Antibody mutations at the PB1 domain of rice IAA9

A tryptophan on a beta strand, followed by a methionine and a leucine, marks the site this antibody Fv addresses on the PB1 domain of auxin-responsive protein IAA9 from Oryza sativa subsp. japonica. Around it lie helical segments and loops carrying several aspartates. All structures and changes in binding here are computed, and none is measured.

Target sequence: ANYVKVKKEGDAIGRKVDLALHSSYDELAATLARMFPTNDHQGEKKMANDDHGDAAGPVVTYEDGDGDWMLVGDVPWDDFARSVKRLKILG

Starting Fv: VH: QVQLQQPGAELVMPGASVKLSCKASGYDFVRYTYHWVKQRPGEGLEWIGEIIPVLDKINDNQKFKGKATLTVDKSSSTAYMQLSSLTSEDSAVYYCARNRAPSWGGNDIKYWGQGTSVTVSS VL: DIQMTQSPSSLSASLGGKVTITCKASQDISNYLAWYQHKPGKGPRLLIHYASTLQPGIPSRFSGSGSGRDYSFSISNLEPVDIATYYCLQSYSGRTFGAGTKLELK

Modelled complex:
Amino acid sequence: ANYVKVKKEGDAIGRKVDLALHSSYDELAATLARMFPTNDHQGEKKMANDDHGDAAGPVVTYEDGDGDWMLVGDVPWDDFARSVKRLKILG
Amino acid sequence: QVQLQQPGAELVMPGASVKLSCKASGYDFVRYTYHWVKQRPGEGLEWIGEIIPVLDKINDNQKFKGKATLTVDKSSSTAYMQLSSLTSEDSAVYYCARNRAPSWGGNDIKYWGQGTSVTVSS
Amino acid sequence: DIQMTQSPSSLSASLGGKVTITCKASQDISNYLAWYQHKPGKGPRLLIHYASTLQPGIPSRFSGSGSGRDYSFSISNLEPVDIATYYCLQSYSGRTFGAGTKLELK
Repeated sequence: ANYVKVKKEGDAIGRKVDLALHSSYDELAATLARMFPTNDHQGEKKMANDDHGDAAGPVVTYEDGDGDWMLVGDVPWDDFARSVKRLKILG
Repeated sequence: QVQLQQPGAELVMPGASVKLSCKASGYDFVRYTYHWVKQRPGEGLEWIGEIIPVLDKINDNQKFKGKATLTVDKSSSTAYMQLSSLTSEDSAVYYCARNRAPSWGGNDIKYWGQGTSVTVSS
Repeated sequence: DIQMTQSPSSLSASLGGKVTITCKASQDISNYLAWYQHKPGKGPRLLIHYASTLQPGIPSRFSGSGSGRDYSFSISNLEPVDIATYYCLQSYSGRTFGAGTKLELK
């Protein structure tokens, strides 16, 4: 098991994700989408697909082993999985 | 559809500084990573660096350390690059570009401005 | 620092033909490689990301392949609109463009 704390900005309660059950960013994204479902909210509705190929999901950041905050997706998955300490989902 | 507006040209004196602008259209300015790329006449593309507004973080090509300074103005949705101590070697086209973060499967630069042609005159 | 060696520096080819361009990285870059088309007076255009995935709207006559350190890019059924300079870009650690390949028609 490789549990990593995940907190959405603005939420009082964090969750945990077992990264040992994940082998890719796509799998992590699916898990986070289930844990933190988006709702249709006036004024938060995103402009869908105008940027063709852009992900519609929230920005996810992580703290690495050195305490630096990084964007999820910036490094190869294996490097991320070895270094991540916790995740933060922004707005 | 153009998403990044850059001025077409800048004429500057040797030894001076210039601040290049890159105005982003659309919304969610802070959710993109902004890049700068240099191309001298007849030469290839060279990555200068990136700025990540959501993290207030800059990753630079070491070659341009001390030459290029990257900033953003979130209120005006504009990315900037300042070039200092200009010489003829700095005469080039400078592109701004961006990709949305997170970029699953890598961080591929997708959206490009048309470039600003900087000429350092004697 | 990761270096990218792109070959050839220029190509001359006939309409309807096929060309292949290669990029070799100084280390394994795990498919974090993109291919760009650049025409004078315009910003570069992303064609292929993650070594082999074609961007939406890009014709299927463009293709990419490779792994590890060695990557290839091909254009089949060459058209006049394909006259451009092509670059690879690694994004495994920092970003490094290949030196470019200028495609000309015979």

Numbering runs sequentially along each chain and follows no antibody scheme. Each variant is built on, and compared with, the best design so far, which we call the template.

1. With heavy-chain I52→N in place, the Fv is predicted to bind about as before. The isoleucine, in CDR-H2, rests against target L71, which the polar asparagine only grazes. Meanwhile heavy-chain W104 picks up target L28 and V60. Either the isoleucine contributes little or these gains offset its loss. The starting design remains the template.

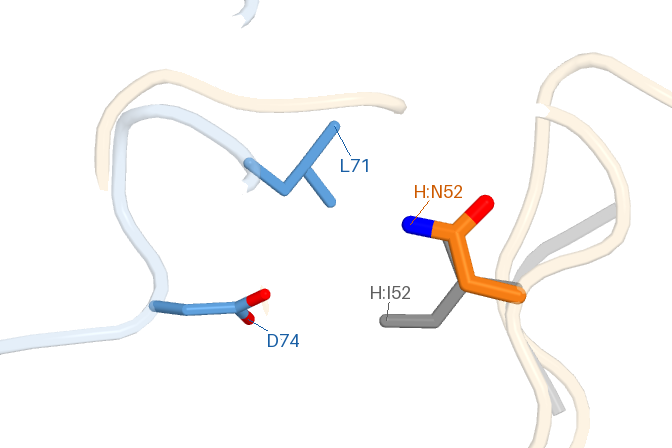
Heavy-chain I52→N beside target L71 and D74, with the old side chain gray, the new one orange and target residues blue. Dashes in these pictures mark polar contacts in a single prediction; the discussion ignores those that don't recur across predictions.

2. For heavy-chain K57→F, the computed effect on binding is unfavorable. This CDR-H2 lysine only brushes target W69 and M70, and with phenylalanine the complex cannot be placed reliably. An aromatic ring might seem a good neighbor for those residues, but perhaps this edge of the interface better suits a flexible, charged side chain. The lysine stays.

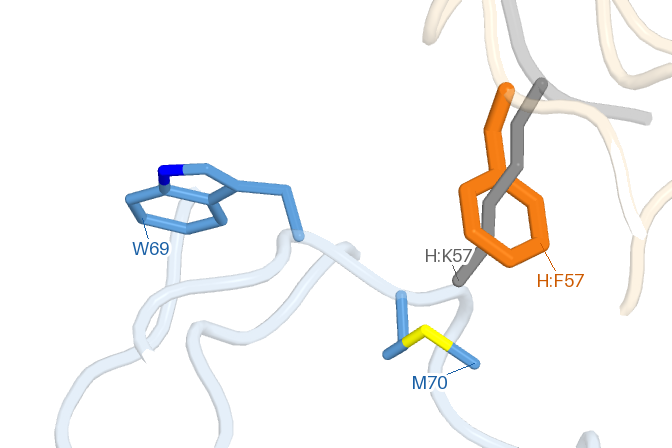
Heavy-chain K57→F with target W69 and M70.

3. The modeled complex suggests that heavy-chain A101→L tightens binding. Alanine at this CDR-H3 position reaches only target L71, whereas leucine spans both V59 and L71, probably covering hydrophobic surface that a methyl group leaves open. The rest of the loop gains too: heavy-chain P102 meets target G57, heavy-chain W104 meets target V60, and heavy-chain K110 forms a salt bridge with target D54. This variant becomes the template.

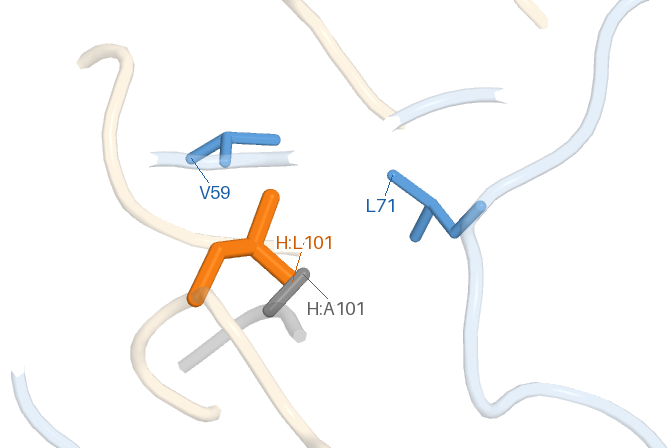
Heavy-chain A101→L with target V59 and L71.

4. Once heavy-chain R31→I is introduced, predicted binding is much weaker. The CDR-H1 arginine lies against target V59 and hydrogen-bonds to the backbone of target G57. Isoleucine is greasy enough for the valine, but it is shorter and its side chain cannot donate a hydrogen bond. No dependable docking emerges, which suggests that the arginine helps to register this target loop against the Fv. We keep R31.

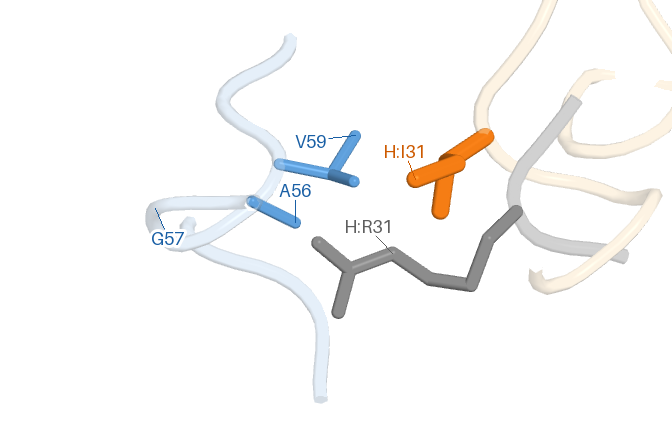
Heavy-chain R31→I with target A56, G57 and V59.

5. The predicted verdict on light-chain Y32→F is favorable. The CDR-L1 tyrosine touches target P76, while phenylalanine lies along D74, V75 and P76, and light-chain S30 now reaches the proline as well. Only a hydroxyl has gone, so the likely explanation is that the ring can settle closer to this loop without a polar group to accommodate. The mutation joins the template.

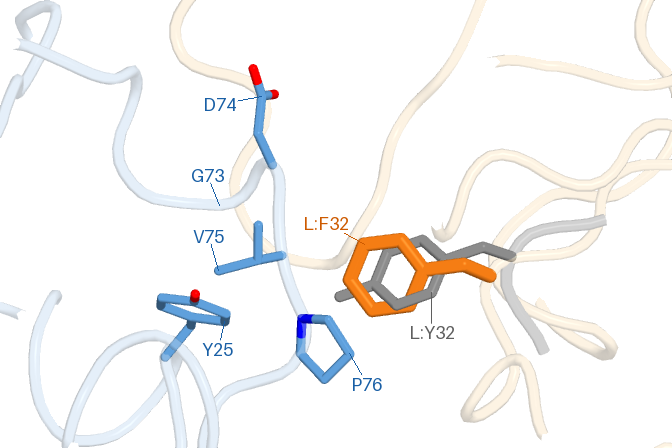
Light-chain Y32→F with target D74, V75 and P76, plus nearby Y25 and G73.

6. In the model, heavy-chain R100→K loosens binding relative to the template. The CDR-H3 arginine sits against target D54. Lysine gives that up and makes only a glancing contact with target D50, although heavy-chain P102 gains target A56. Since the charge is preserved, the arginine's reach or its broad, flat guanidinium group seems to matter. R100 is retained.

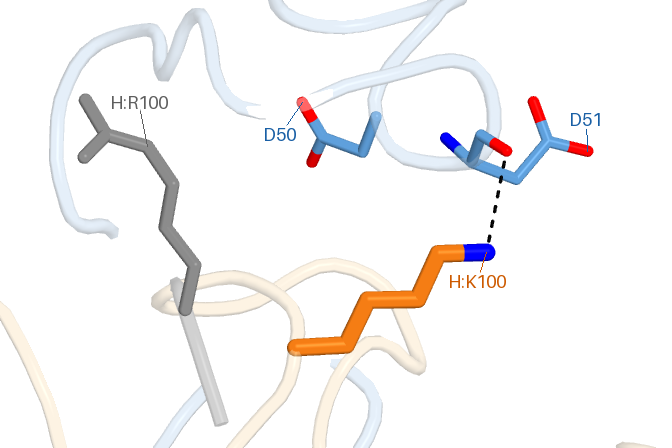
Heavy-chain R100→K near target D50 and D51, with the old binder laid onto the new pose.

7. With light-chain F32→A, the Fv is expected to bind more loosely. The ring covers target D74, V75 and P76, whereas alanine holds no lasting contact with the target. The earlier gain at this position therefore appears to depend on keeping the ring's packing surface as well as shedding the hydroxyl. Phenylalanine stays in the template.

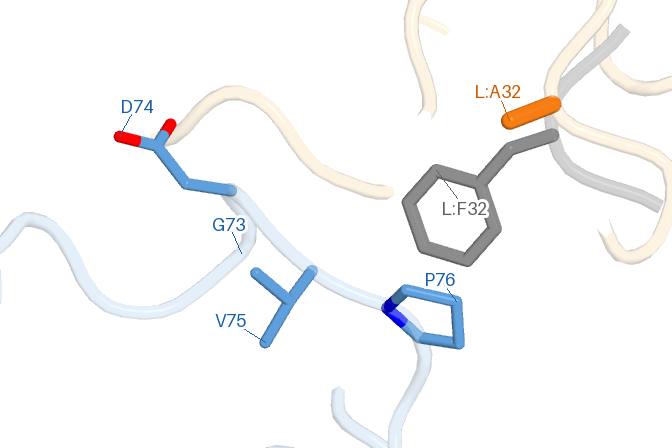
Light-chain F32→A with target G73, D74, V75 and P76.

8. The computed call on heavy-chain R100→Q is strongly unfavorable. Glutamine loses target D54 and finds no stable partner, and the whole pose shifts. Heavy-chain L101 comes away from target V59 and L71, and heavy-chain P102 from target P58. As the penalty exceeds that for lysine, positive charge probably helps beside this acidic loop, with arginine's shape adding something further. The template is unchanged.

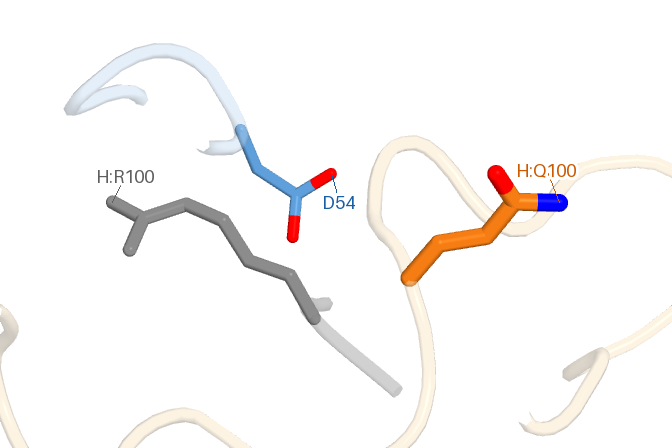
Heavy-chain R100→Q near target D54, with the old binder laid onto the new pose.

9. Modeling indicates that light-chain S30→R strengthens binding. The CDR-L1 serine touches target P76. Arginine keeps that contact and extends to form a salt bridge with D79, in the target helix just beyond. The long side chain appears to do two jobs, offering packing surface to the proline and a positive tip to the carboxylate. This variant is the new template.

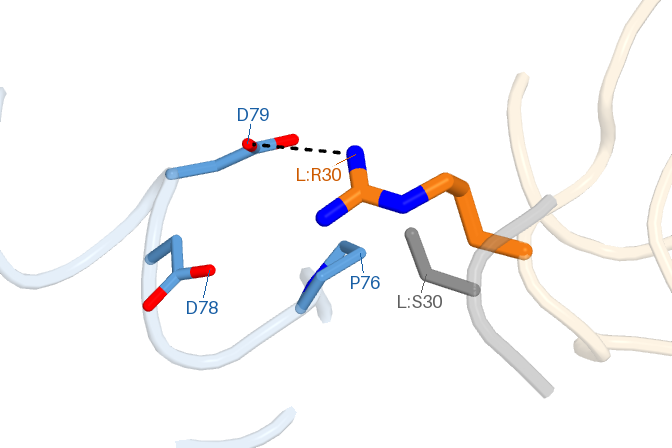
Light-chain S30→R with target P76, D78 and D79.

10. When heavy-chain W104→L is made, predicted binding falls sharply. The CDR-H3 tryptophan bridges target Y25 and A29 on a helix, V60 on a strand and V72 in a loop. Leucine retains only Y25. It is hydrophobic, but apparently too small to span a patch assembled from such separate parts of the fold. We keep the tryptophan.

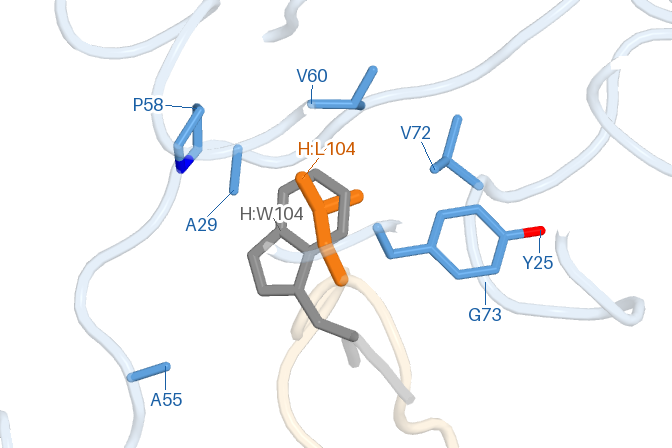
Heavy-chain W104→L with target Y25, A29, V60, V72 and neighboring residues.

11. For heavy-chain W104→F, the prediction is strongly unfavorable. Phenylalanine touches the same target residues as tryptophan, Y25, A29, V60 and V72, and the only contact lost is between light-chain P56 and target G53. That hardly accounts for so large a penalty. The bigger indole may fill the space more completely, since touching the same neighbors need not mean fitting them equally well. W104 stays.

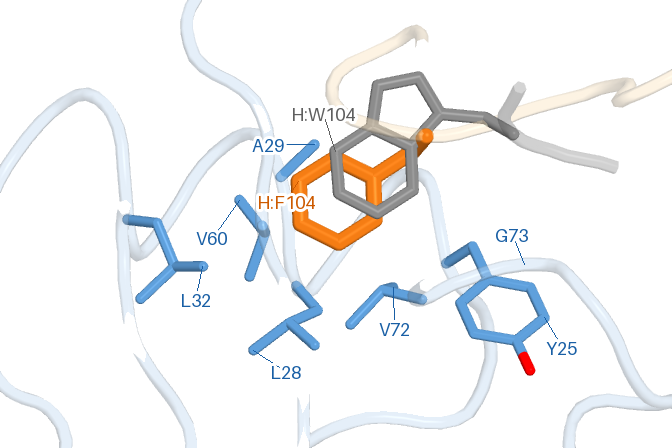
Heavy-chain W104→F among target Y25, L28, A29, L32, V60, V72 and G73.

12. The modeled complex suggests that heavy-chain L55→G weakens binding greatly. This CDR-H2 leucine nestles against target T61, W69, M70 and L71, a largely hydrophobic stretch of strands. With glycine, the binding mode becomes uncertain. Removing the side chain probably takes away an anchor, and the extra backbone freedom may unsettle the loop too. The template keeps L55.

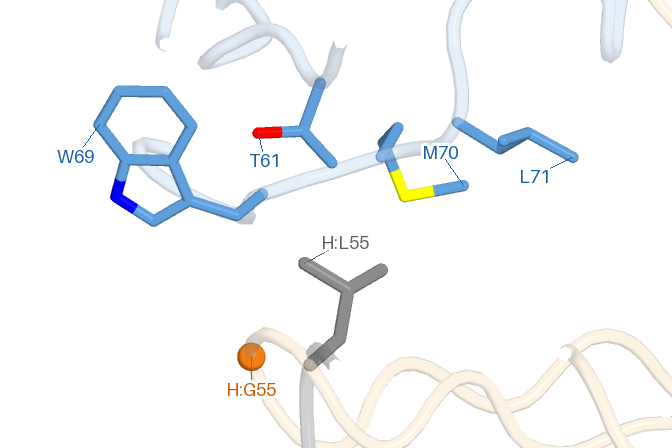
Heavy-chain L55→G with target T61, W69, M70 and L71.

13. With heavy-chain L101→Y in place, the Fv is predicted to hold the target less tightly. Tyrosine still meets target V59 and L71, but its neighbors rearrange. Heavy-chain P102 loses target G57 and P58, and heavy-chain W104 trades target A29 for G73. Taken with the alanine result, this suggests a size optimum: leucine fills the space, while a rigid ring disturbs the loop. Leucine is retained.

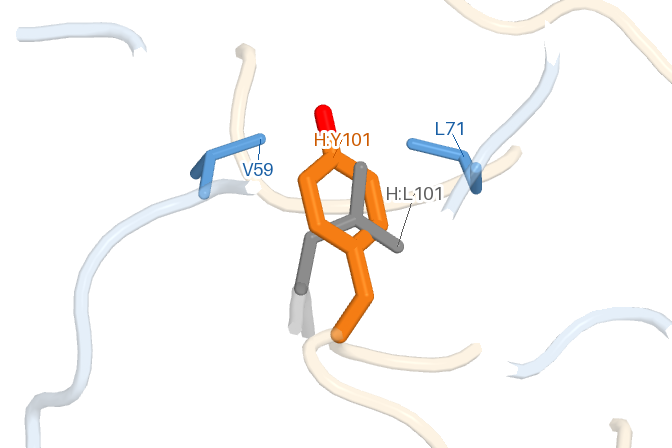
Heavy-chain L101→Y with target V59 and L71.

14. Heavy-chain Y27→F comes out as unfavorable for computed binding. This CDR-H1 tyrosine touches target K46 and M47 in the starting design, but has no persistent target contact in the present template, and neither does phenylalanine. Elsewhere, heavy-chain Y111 gains target D50 and a hydrogen bond to the D51 backbone, while heavy-chain L101 loses target L71 and heavy-chain P102 loses target G57 and P58. The effect looks indirect, and its route is unclear. Y27 stays.

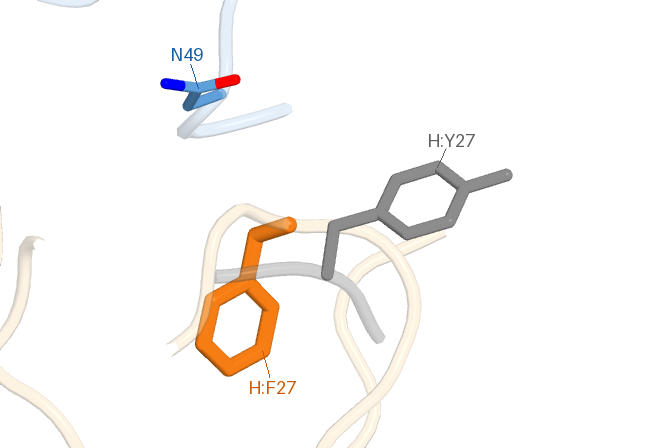
Heavy-chain Y27→F near target N49.

15. According to the model, heavy-chain D28→T loosens binding. Neither side chain at this CDR-H1 position engages the target consistently, so local contacts offer no explanation. The differences lie in CDR-H3: heavy-chain W104 loses target A29 and V60 while gaining G73, heavy-chain P102 loses target P58, and heavy-chain Y111 gains target H52. The aspartate may help to organize the Fv's own loops, and we keep it.

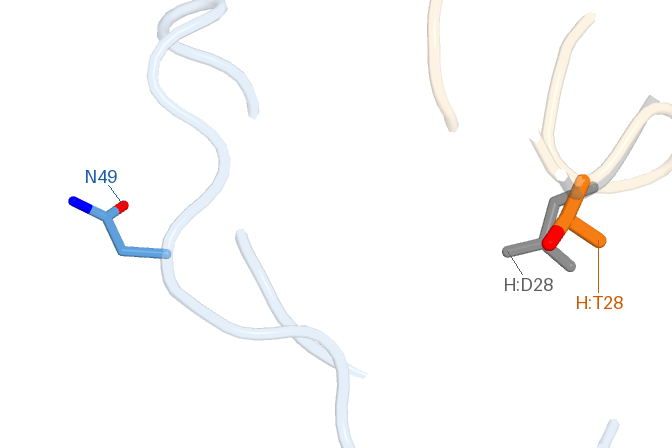
Heavy-chain D28→T near target N49.

16. Once heavy-chain W104→P is introduced, the Fv is expected to bind more weakly. Proline gives up target Y25, A29, V60 and V72 and merely skims A55, while light-chain P56 loses target G53. Vacating the hydrophobic patch is the likely cost, although the contacts do not explain why the penalty is milder than for leucine or phenylalanine. The template is unchanged.

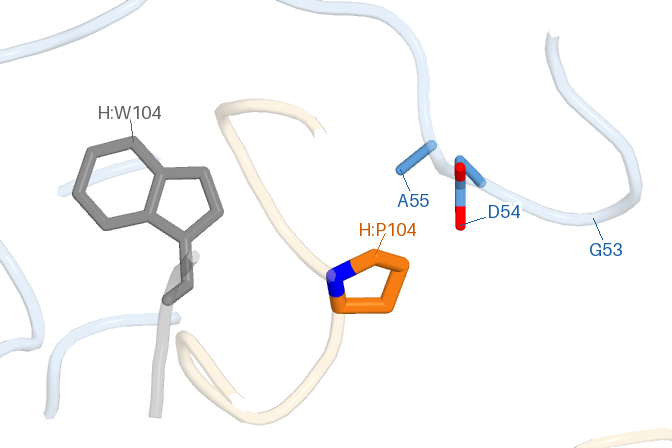
Heavy-chain W104→P near target G53, D54 and A55, with the old binder laid onto the new pose.

The best design overall is variant 9, carrying heavy-chain A101→L + light-chain Y32→F + light-chain S30→R. Its predicted binding is far better than that of the starting Fv, though the modeled interface is only moderately certain.

Final Fv: VH: QVQLQQPGAELVMPGASVKLSCKASGYDFVRYTYHWVKQRPGEGLEWIGEIIPVLDKINDNQKFKGKATLTVDKSSSTAYMQLSSLTSEDSAVYYCARNRLPSWGGNDIKYWGQGTSVTVSS VL: DIQMTQSPSSLSASLGGKVTITCKASQDIRNFLAWYQHKPGKGPRLLIHYASTLQPGIPSRFSGSGSGRDYSFSISNLEPVDIATYYCLQSYSGRTFGAGTKLELK

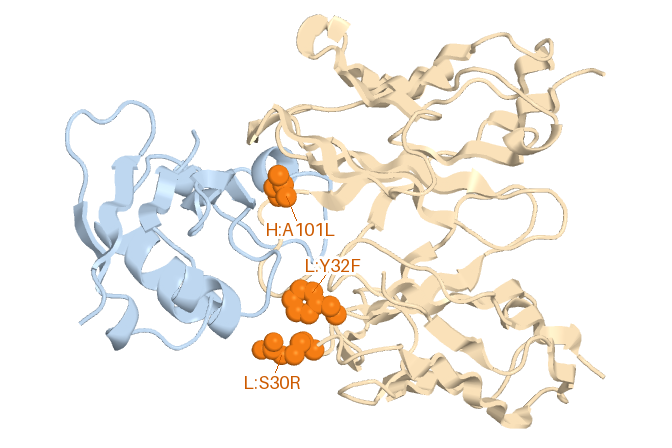
The final complex, with the target pale blue, the binder pale orange and side chains that differ from the start as orange spheres.

For this target, the predictions favor a closely fitted hydrophobic center. That means tryptophan at heavy-chain 104 across target Y25, A29, V60 and V72, leucine at heavy-chain 55 against target T61 and W69 through L71, and a medium-sized aliphatic side chain, leucine, at heavy-chain 101 over target V59 and L71. Phenylalanine at light-chain 32 extends the packing along target D74 through P76.

Around that center, they favor long, positively charged side chains: arginine at heavy-chain 100 beside target D54, at heavy-chain 31 for the target G57 backbone, and at light-chain 30 for target D79. Lysine is preferred to phenylalanine at heavy-chain 57, and in the final model it hydrogen-bonds to the backbone of target W69. Heavy-chain 52 looks more forgiving, at least of asparagine.

The predictions argue against shrinking the hydrophobic anchors, crowding heavy-chain 101 with a ring, or assuming that lysine can stand in for arginine or phenylalanine for tryptophan. They also favor leaving heavy-chain Y27 and D28 as they are, since even residues without a stable target contact can alter how the modeled interface fits together.